# Editing a minibinder against the sporulation initiation inhibitor Soj

The target is Soj from Lactobacillaceae, possibly a single domain of it: MRKAVVISFANQKGGVGKTTTVSEVGENLARVYNKKVLMIDIDPQSSLTTLKSNMSKILHDNKKTISDVMMKKTDLIDVILPIKQNLDLAPSTLFLSDVELNLVSATMREIVLQKAINKIKSCYDYVLIDCPPSRGLLTVNALAASNYVIIPVQAEYQALIGMQLLKNTIKNVQNEINSHLNVGGYVITMTSHTNHSNETANSIKKDKFQTLSEISRSIDVADAGVANMATHEYNPDNKAGLQYLRLSKYISKME

The starting design is a 65-residue minibinder: RRRRFWRLLDRDPEAEREYQAEVDRRFDARFARQRARNGGRLPFDDEEFFPMMRSLTDRFFRRAR

Computed backbone of the complex, before any changes:
Amino acid sequence: MRKAVVISFANQKGGVGKTTTVSEVGENLARVYNKKVLMIDIDPQSSLTTLKSNMSKILHDNKKTISDVMMKKTDLIDVILPIKQNLDLAPSTLFLSDVELNLVSATMREIVLQKAINKIKSCYDYVLIDCPPSRGLLTVNALAASNYVIIPVQAEYQALIGMQLLKNTIKNVQNEINSHLNVGGYVITMTSHTNHSNETANSIKKDKFQTLSEISRSIDVADAGVANMATHEYNPDNKAGLQYLRLSKYISKME
Amino acid sequence: RRRRFWRLLDRDPEAEREYQAEVDRRFDARFARQRARNGGRLPFDDEEFFPMMRSLTDRFFRRAR
Repeated sequence: MRKAVVISFANQKGGVGKTTTVSEVGENLARVYNKKVLMIDIDPQSSLTTLKSNMSKILHDNKKTISDVMMKKTDLIDVILPIKQNLDLAPSTLFLSDVELNLVSATMREIVLQKAINKIKSCYDYVLIDCPPSRGLLTVNALAASNYVIIPVQAEYQALIGMQLLKNTIKNVQNEINSHLNVGGYVITMTSHTNHSNETANSIKKDKFQTLSEISRSIDVADAGVANMATHEYNPDNKAGLQYLRLSKYISKME
Repeated sequence: RRRRFWRLLDRDPEAEREYQAEVDRRFDARFARQRARNGGRLPFDDEEFFPMMRSLTDRFFRRAR
């Protein structure tokens, strides 16, 4: 029986390549490794939804989204949009900010997403969750639902401080809500060859949690996103695209 | 030029399936070697990986044309 491996992508800092990492992994798992993948956008900024779908049409047609799931108004299966063969999306909207406020008073507020995902685990090989850049209840719900958390991080000095805060949140979820949650590791994004970037990257690599991959800085990554492709599909020789492809293979071996 | 690679594979489903299978085989062999050397961690150095993938892409790009 199929039972999805649920993976959250989390960092409390925005702009670290988190949404791109979710999109690249989802595209590669679906296209190259022939896995059935659900991507869930639970970020009120809706970056993944904007990247993979038509946000204007979702809002104009008043389509049901993850906002309605988190308010317990609909089942997750009823909000899922097909994107490509083997690749589906549960879309977000900006109204998730209001939903997060409402969650504060909800019964079993930390496991709303987990219960929703449990109903559809048999349909997918992987569920990939794009978390907001926060340590609030939406991120807690994603972690409570997950087998693994992966931490995209840009190699800059401030990343080290944010890593500790996120680790504390992960530890609390492991102890109090989801003892099965494992840290999959770091993805060091947008690497360059500057001395500062290299020093910070080396510090991250010495951490107790492993580094799953480095991803080189590349303009092709942005261009592939606009073209609605994984970078490897867009330019098969591109270094960042190959690094994402290898990362996706490692993720495909997670059980 | 090789940016058309996947468009060419889309025209030949058999070649696409073979490319996917070959990618899987090469990664599985590499992953098994990594487990033996690095305790299952991916290496940080890409020197073997990129030439391997370029060679595979070359093979299937010529075939799919």

The binder lays three helices across a mostly helical site. Its first helix and the start of its second meet target Arg31, Val32 and Tyr33 and the stretch from His232 to Pro236. The rest of helix 2 and much of helix 3 cover the target helix running from Lys239 to Lys253, where Leu242, Leu245 and Tyr250 lie among long basic side chains.

All structures and binding effects here are computed, not measured. Each round edits the best design so far, called the parent, and is judged against it.

## 1. Arg54 to Asp

Binder Arg54, on helix 3, only grazes target Asp237. Reversing its charge is predicted to destabilize the complex severely, and the edit is dropped. The variant has no reliable pose, but repulsion between neighboring carboxylates is a plausible cause.

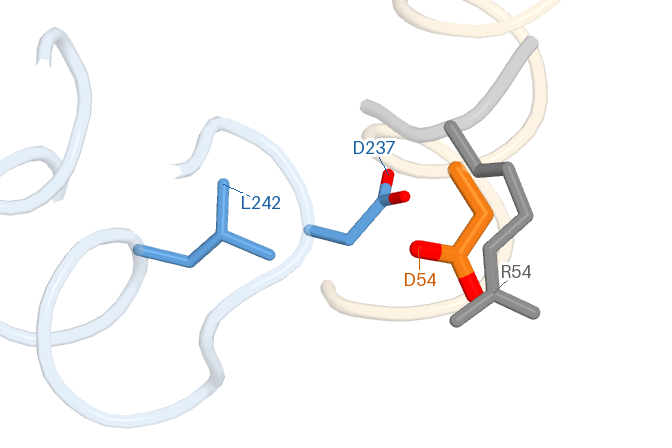
Arg54 to Asp near target Asp237 and Leu242, with the old side chain gray, the new one orange and target residues blue. Dashes in these pictures mark polar contacts in a single prediction; some don't hold up in repeat predictions, and the text doesn't count them.

## 2. Asp10 to Lys and Phe50 to Asn

Asp10 in binder helix 1 forms a salt bridge with target Arg31, while Phe50 in helix 3 rests on target Lys239, Leu242 and Gln243. The modelled interaction gets much weaker, so the parent stays. The binder can no longer be placed with confidence. Either edit could be responsible, since one sets like charges together and the other replaces a hydrophobic ring with a small amide.

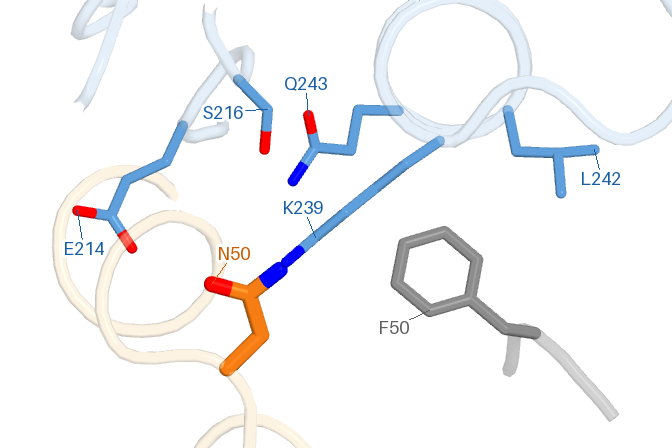
Phe50 to Asn, overlaid on the parent's pose, with target residues including Lys239, Leu242 and Gln243.

## 3. Phe49 to Val and Phe50 to Ile

These adjacent binder rings share target Leu242, and Phe49 also lies against target Arg246. The double edit is computed to be unfavorable and is not kept. No trustworthy pose emerges. Both replacements are hydrophobic, so the problem may be their shorter reach, or beta branching, which suits a helix poorly.

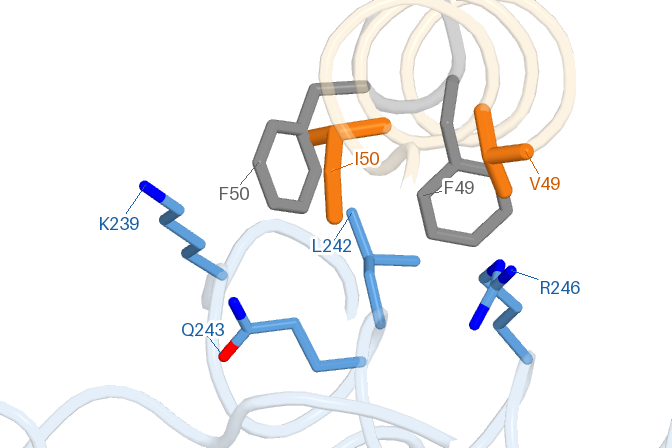
Phe49 to Val and Phe50 to Ile beside target Lys239, Leu242, Gln243 and Arg246.

## 4. Phe49 to Ser

Here only the binder ring covering target Leu242 and Arg246 changes. The edit is predicted to be very harmful and is discarded. Although the pose is uncertain, serine is presumably too small and polar to cover the leucine and the arginine's aliphatic stem.

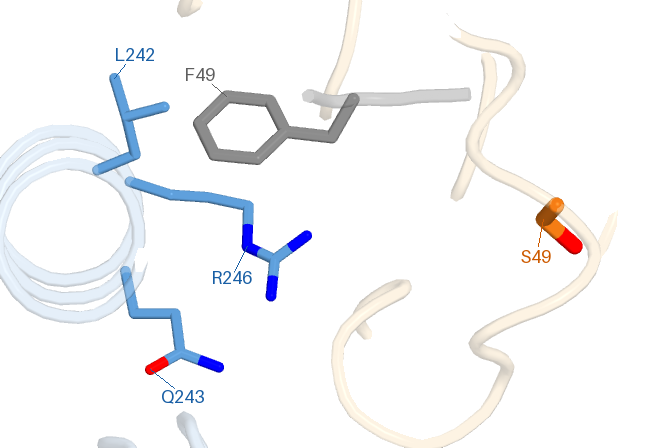
Phe49 to Ser, overlaid on the parent's pose, with target Leu242, Gln243 and Arg246.

## 5. Asn38 to His and Phe49 to Ser

Binder Asn38, on helix 2, has no persistent target contact, whereas Phe49 sits on target Leu242 and Arg246. Together the edits are computed to be highly unfavorable, and neither is kept. Again the pose is unresolved, and the serine alone would be enough to explain the loss.

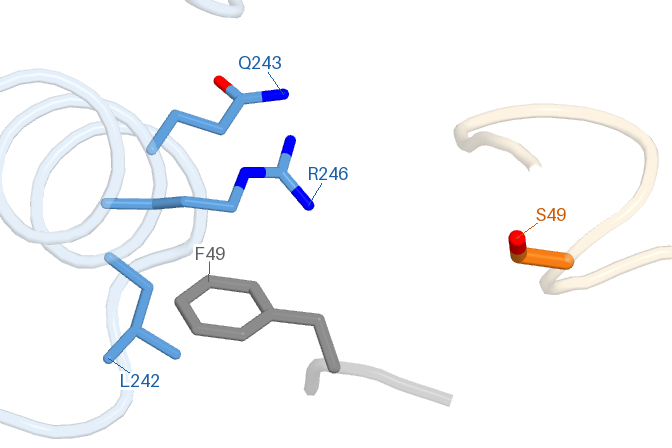
Phe49 to Ser, placed in the parent's pose, near target Leu242, Gln243 and Arg246.

## 6. Phe27 to Leu

From binder helix 2, Phe27 contacts target Leu245, Arg246 and Lys249. With leucine the modelled interaction gets stronger, and this variant becomes the parent. Leu27 gives up target Leu245 but keeps Arg246 and Lys249, which binder Phe31 now reaches too. The smaller side chain probably lets that ring, one turn along, settle closer.

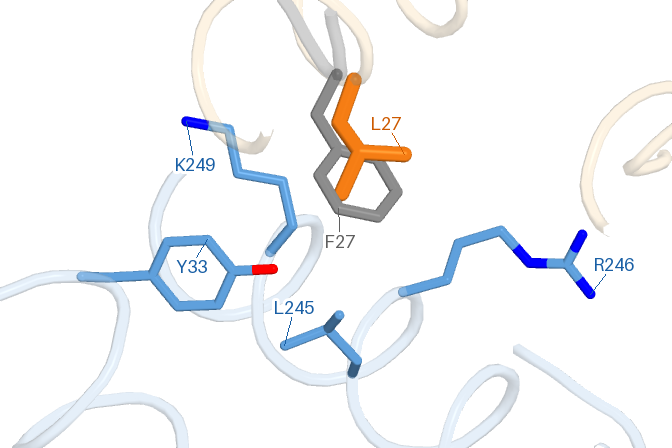
Phe27 to Leu among target Tyr33, Leu245, Arg246 and Lys249.

## 7. Arg30 to Tyr

Arg30, also in binder helix 2, makes no lasting contact with the target. Tyrosine is predicted to stabilize the complex and is carried forward. It both lies against target Arg246 and hydrogen-bonds to it. A neutral ring with a hydroxyl likely suits this basic patch better than another positive charge. Elsewhere, binder Thr57 gains a hydrogen bond to target Asp237, while binder Trp6 loses its packing on target Val32 and His232.

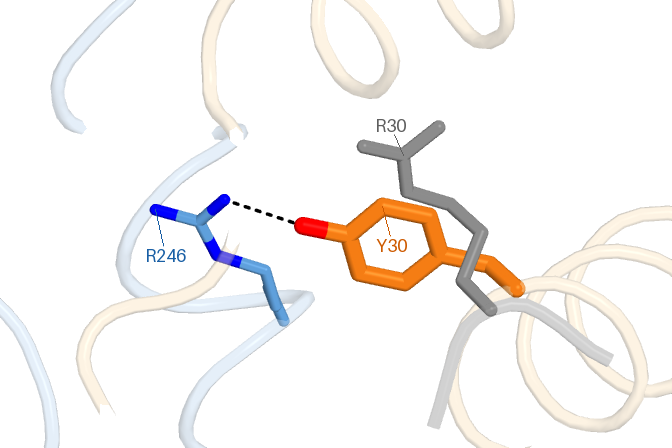
Arg30 to Tyr beside target Arg246.

## 8. Thr57 to Ile and Ala64 to Leu

On binder helix 3, Thr57 touches target Pro236 and hydrogen-bonds to Asp237, while binder Ala64 has no regular target partner. The pair is predicted to be helpful, and both edits enter the parent. Ile57 keeps the proline contact without the hydrogen bond, and Leu64 stays off the interface. Binder Trp6 regains target Val32 and His232, adding a hydrogen bond to the latter's backbone. Isoleucine may better match the nonpolar proline ring, but its share cannot be separated from that of Leu64.

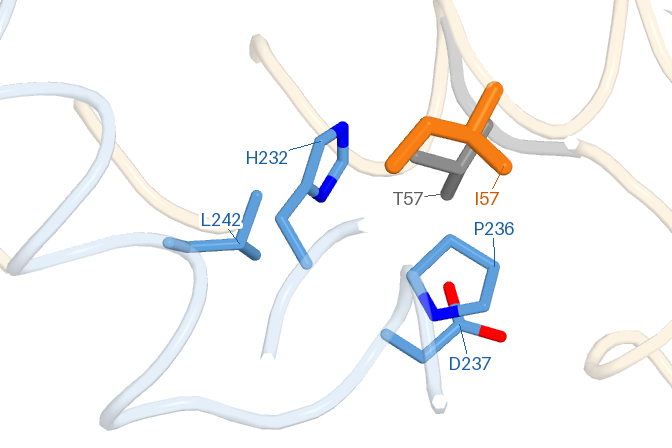
Thr57 to Ile with target His232, Pro236, Asp237 and Leu242.

## 9. Phe44 to His

Phe44, in the binder loop between helices 2 and 3, leans on target Thr211 and Ser213. Histidine is predicted to be harmless but no advance, so the parent stands. His44 retains only the Thr211 contact, which suggests that touching Ser213 matters little.

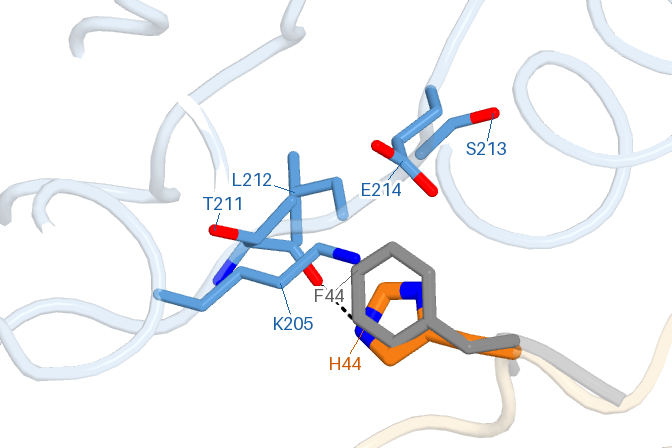
Phe44 to His near target Thr211, Leu212 and Ser213.

## 10. Phe44 to Leu

The same binder ring over target Thr211 and Ser213 now becomes aliphatic. The modelled interaction is about as strong as before, and phenylalanine stays. Leu44 keeps those contacts and adds target Lys205, so aromaticity seems unnecessary here.

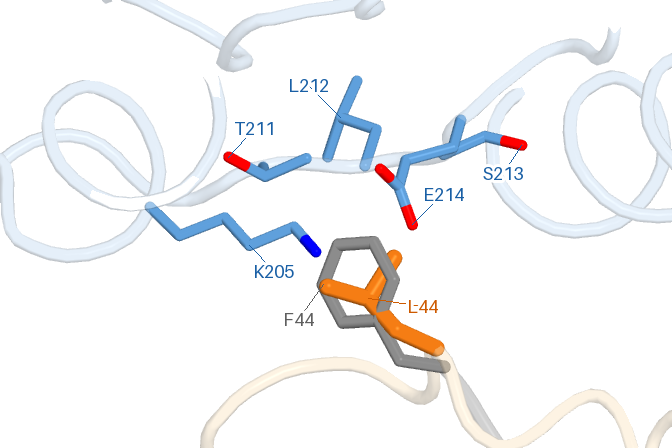
Phe44 to Leu near target Lys205, Thr211 and Ser213.

## 11. Leu27 to Met and Phe44 to His

In this parent, binder Leu27 touches only target Lys249, and binder Phe44 meets target Thr211 and Ser213. The combination is computed to be neutral and is not adopted. Met27 spans target Leu245, Arg246 and Lys249, while His44 keeps just target Thr211. Methionine's wider reach brings no evident net gain in this pairing.

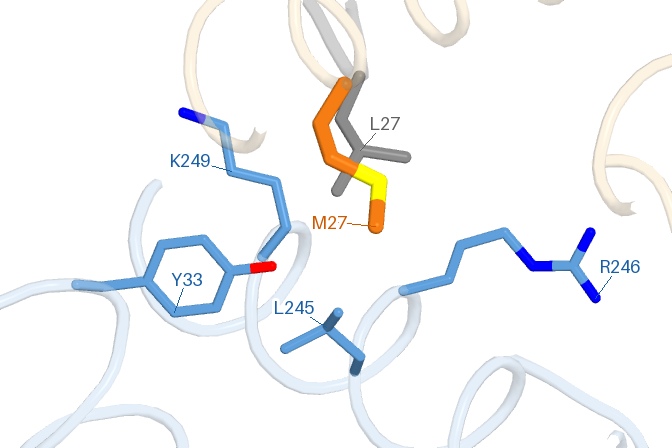
Leu27 to Met among target Tyr33, Leu245, Arg246 and Lys249.

## 12. Leu27 to Met and Phe49 to Ser

Binder Leu27 rests on target Lys249, and binder Phe49 on target Leu242 and Arg246. Changing both is predicted to destabilize the complex greatly, and the parent is retained. There is no dependable pose to inspect, but round 4 points to the missing ring.

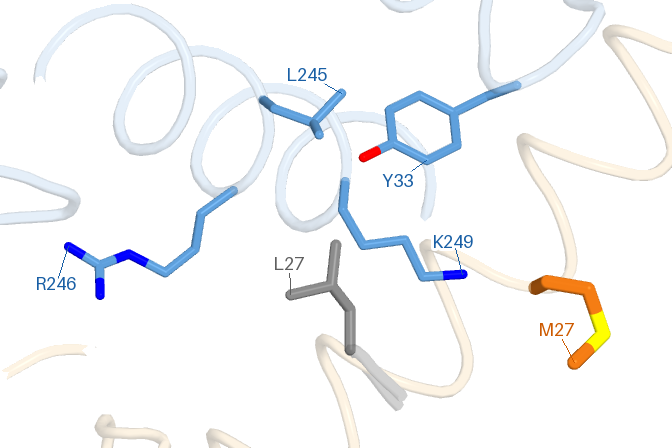
Leu27 to Met, overlaid on the parent's pose, with target Tyr33, Leu245, Arg246 and Lys249.

## 13. Tyr30 to Lys and Arg35 to Phe

In binder helix 2, Tyr30 holds target Arg246 through packing and a hydrogen bond, and Arg35 just brushes target Tyr250. The modelled interaction gets far weaker, and both edits are dropped. The binder's placement becomes uncertain. Lysine removes the ring and returns a positive charge near target Arg246, a likely cost given round 7, though Phe35 may contribute.

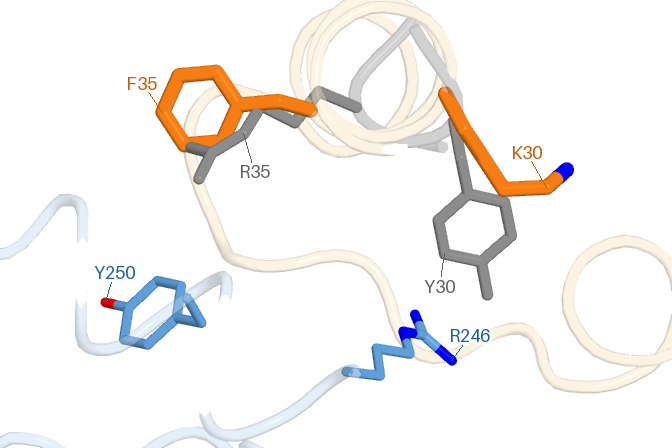
Tyr30 to Lys and Arg35 to Phe with target Arg246 and Tyr250.

## 14. Glu16 to Leu and Leu27 to Met

Glu16, early in binder helix 2, forms a salt bridge with target Arg31, and binder Leu27 contacts target Lys249. This pair is computed to be favorable and becomes the parent. Leu16 has no steady partner on the target, while Met27 again reaches target Leu245, Arg246 and Lys249. The flexible methionine may fit well there, and binder Asp10 still pairs with target Arg31. Yet the same methionine contacts gave no gain in round 11, and Leu16 is not tested alone, so the contacts do not fully explain the result.

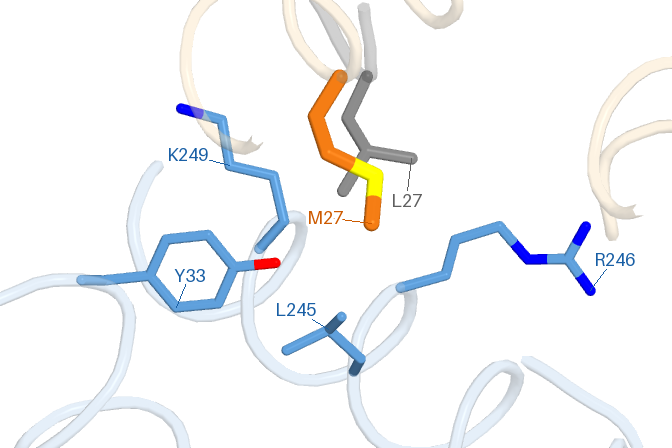
Leu27 to Met beside target Tyr33, Leu245, Arg246 and Lys249.

## 15. Arg7 to Ala and Phe49 to Ser

Arg7 in binder helix 1 has no consistent target contact, while binder Phe49 still covers target Leu242 and Arg246. These edits are predicted to be very harmful and are left behind. This time a pose is available: Ala7 stays clear of the target, and Ser49 loses target Leu242 and scarcely reaches Arg246. That supports lost packing as the cause. Binder Trp6 also loses its hold on target His232.

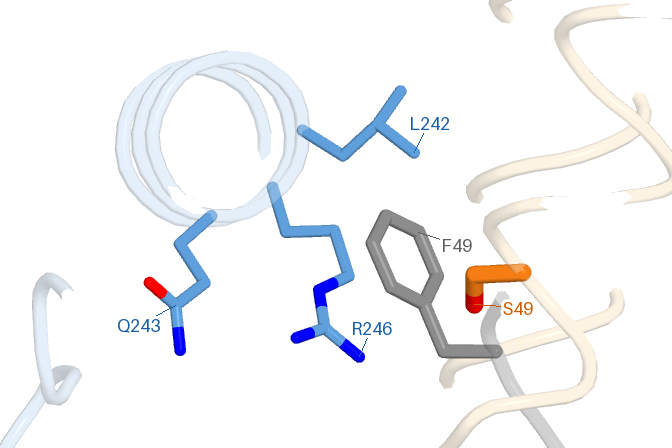
Phe49 to Ser with target Leu242, Gln243 and Arg246.

## 16. Phe44 to His

In the current parent, binder Phe44 only skims target Arg246. Histidine leaves the modelled interaction essentially unchanged and is not kept. It packs against that arginine and hydrogen-bonds to the backbone of target Leu212. The new bond may merely repay the cost of taking polar groups out of water.

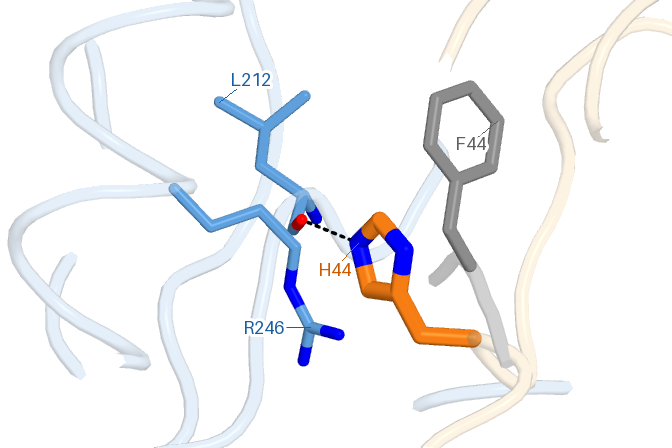
Phe44 to His beside target Leu212 and Arg246.

## 17. Phe5 to Leu and Phe44 to His

Phe5 in binder helix 1 lies on target Pro236, and binder Phe44 is at the fringe of target Arg246. The computed effect is neutral, so the parent remains. Leu5 keeps the proline contact, and His44 behaves as in round 16. Nearby, binder Arg2 and Arg3 gain packing on target Asp237 and Asn235, respectively. However, hydrogen bonds to target Tyr234 and the His232 backbone disappear, and binder Asp10 nears the like-charged target Glu233. These shifts may cancel.

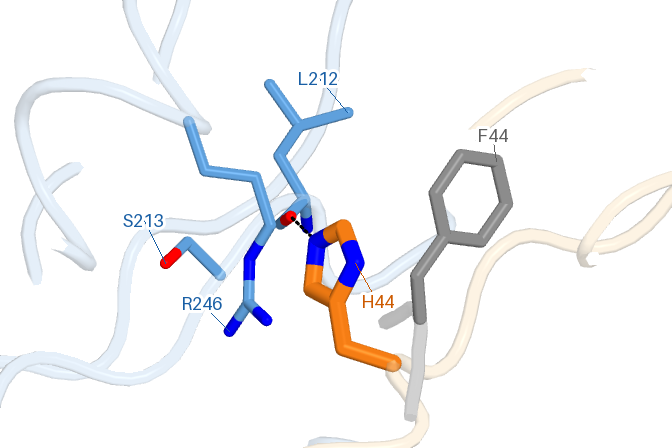
Phe44 to His with target Leu212, Ser213 and Arg246.

## 18. Phe5 to Leu

The binder ring on target Pro236 is now edited alone. Leucine is predicted to be harmless, without a gain that would replace the parent. It still covers the proline, and the same nearby shifts recur, tying them to this edit. Hydrophobic cover, rather than a ring specifically, appears sufficient.

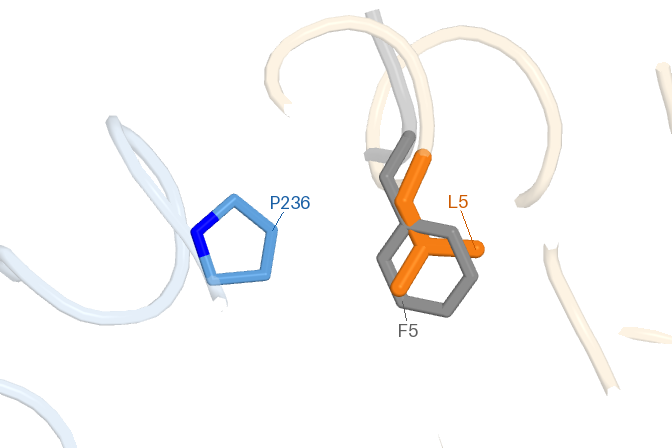
Phe5 to Leu against target Pro236.

## The resulting design

The best design comes from round 14, and its modelled interaction is far stronger than the starting design's, with a confidently predicted interface. It carries Glu16 to Leu, Phe27 to Met (by way of Leu), Arg30 to Tyr, Thr57 to Ile and Ala64 to Leu.

Its sequence is: RRRRFWRLLDRDPEALREYQAEVDRRMDAYFARQRARNGGRLPFDDEEFFPMMRSLIDRFFRRLR

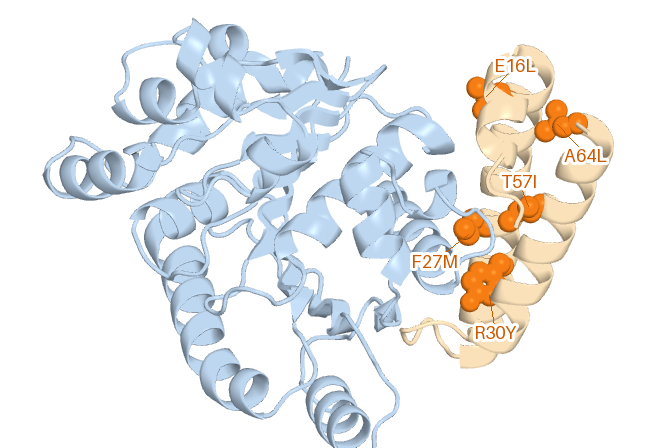
The whole final complex, with the target pale blue, the binder pale orange and side chains that differ from the start as orange spheres.

## What this target wants from a binder

The predictions favor broad hydrophobic cover over target Leu242 and Arg246. Binder Phe49 has the clearest support, while Phe50 probably helps but is only edited alongside other positions. On binder helix 2, they favor leucine or methionine at 27 and tyrosine at 30, with Phe31 spreading over target Arg246, Lys249, Tyr250 and Lys253. Target Pro236 accepts nonpolar partners: phenylalanine or leucine at binder position 5, and isoleucine at 57. Binder position 44 is permissive, taking phenylalanine, leucine or histidine.

Around this core, the models retain salt bridges from binder Asp10, Asp24, Asp28 and Asp46 to basic target residues, and from binder Arg2 and Arg3 to acidic ones. Binder Trp6, Tyr19, Gln20 and Val23 cover the patch around target Val32 and His232. None of these is tested individually.

The predictions argue against serine at binder position 49, shrinking 49 and 50 together, and aspartate at 54 near target Asp237. Less certainly, since the evidence comes from paired edits, they also disfavor lysine at binder positions 10 and 30, where it would face a target arginine.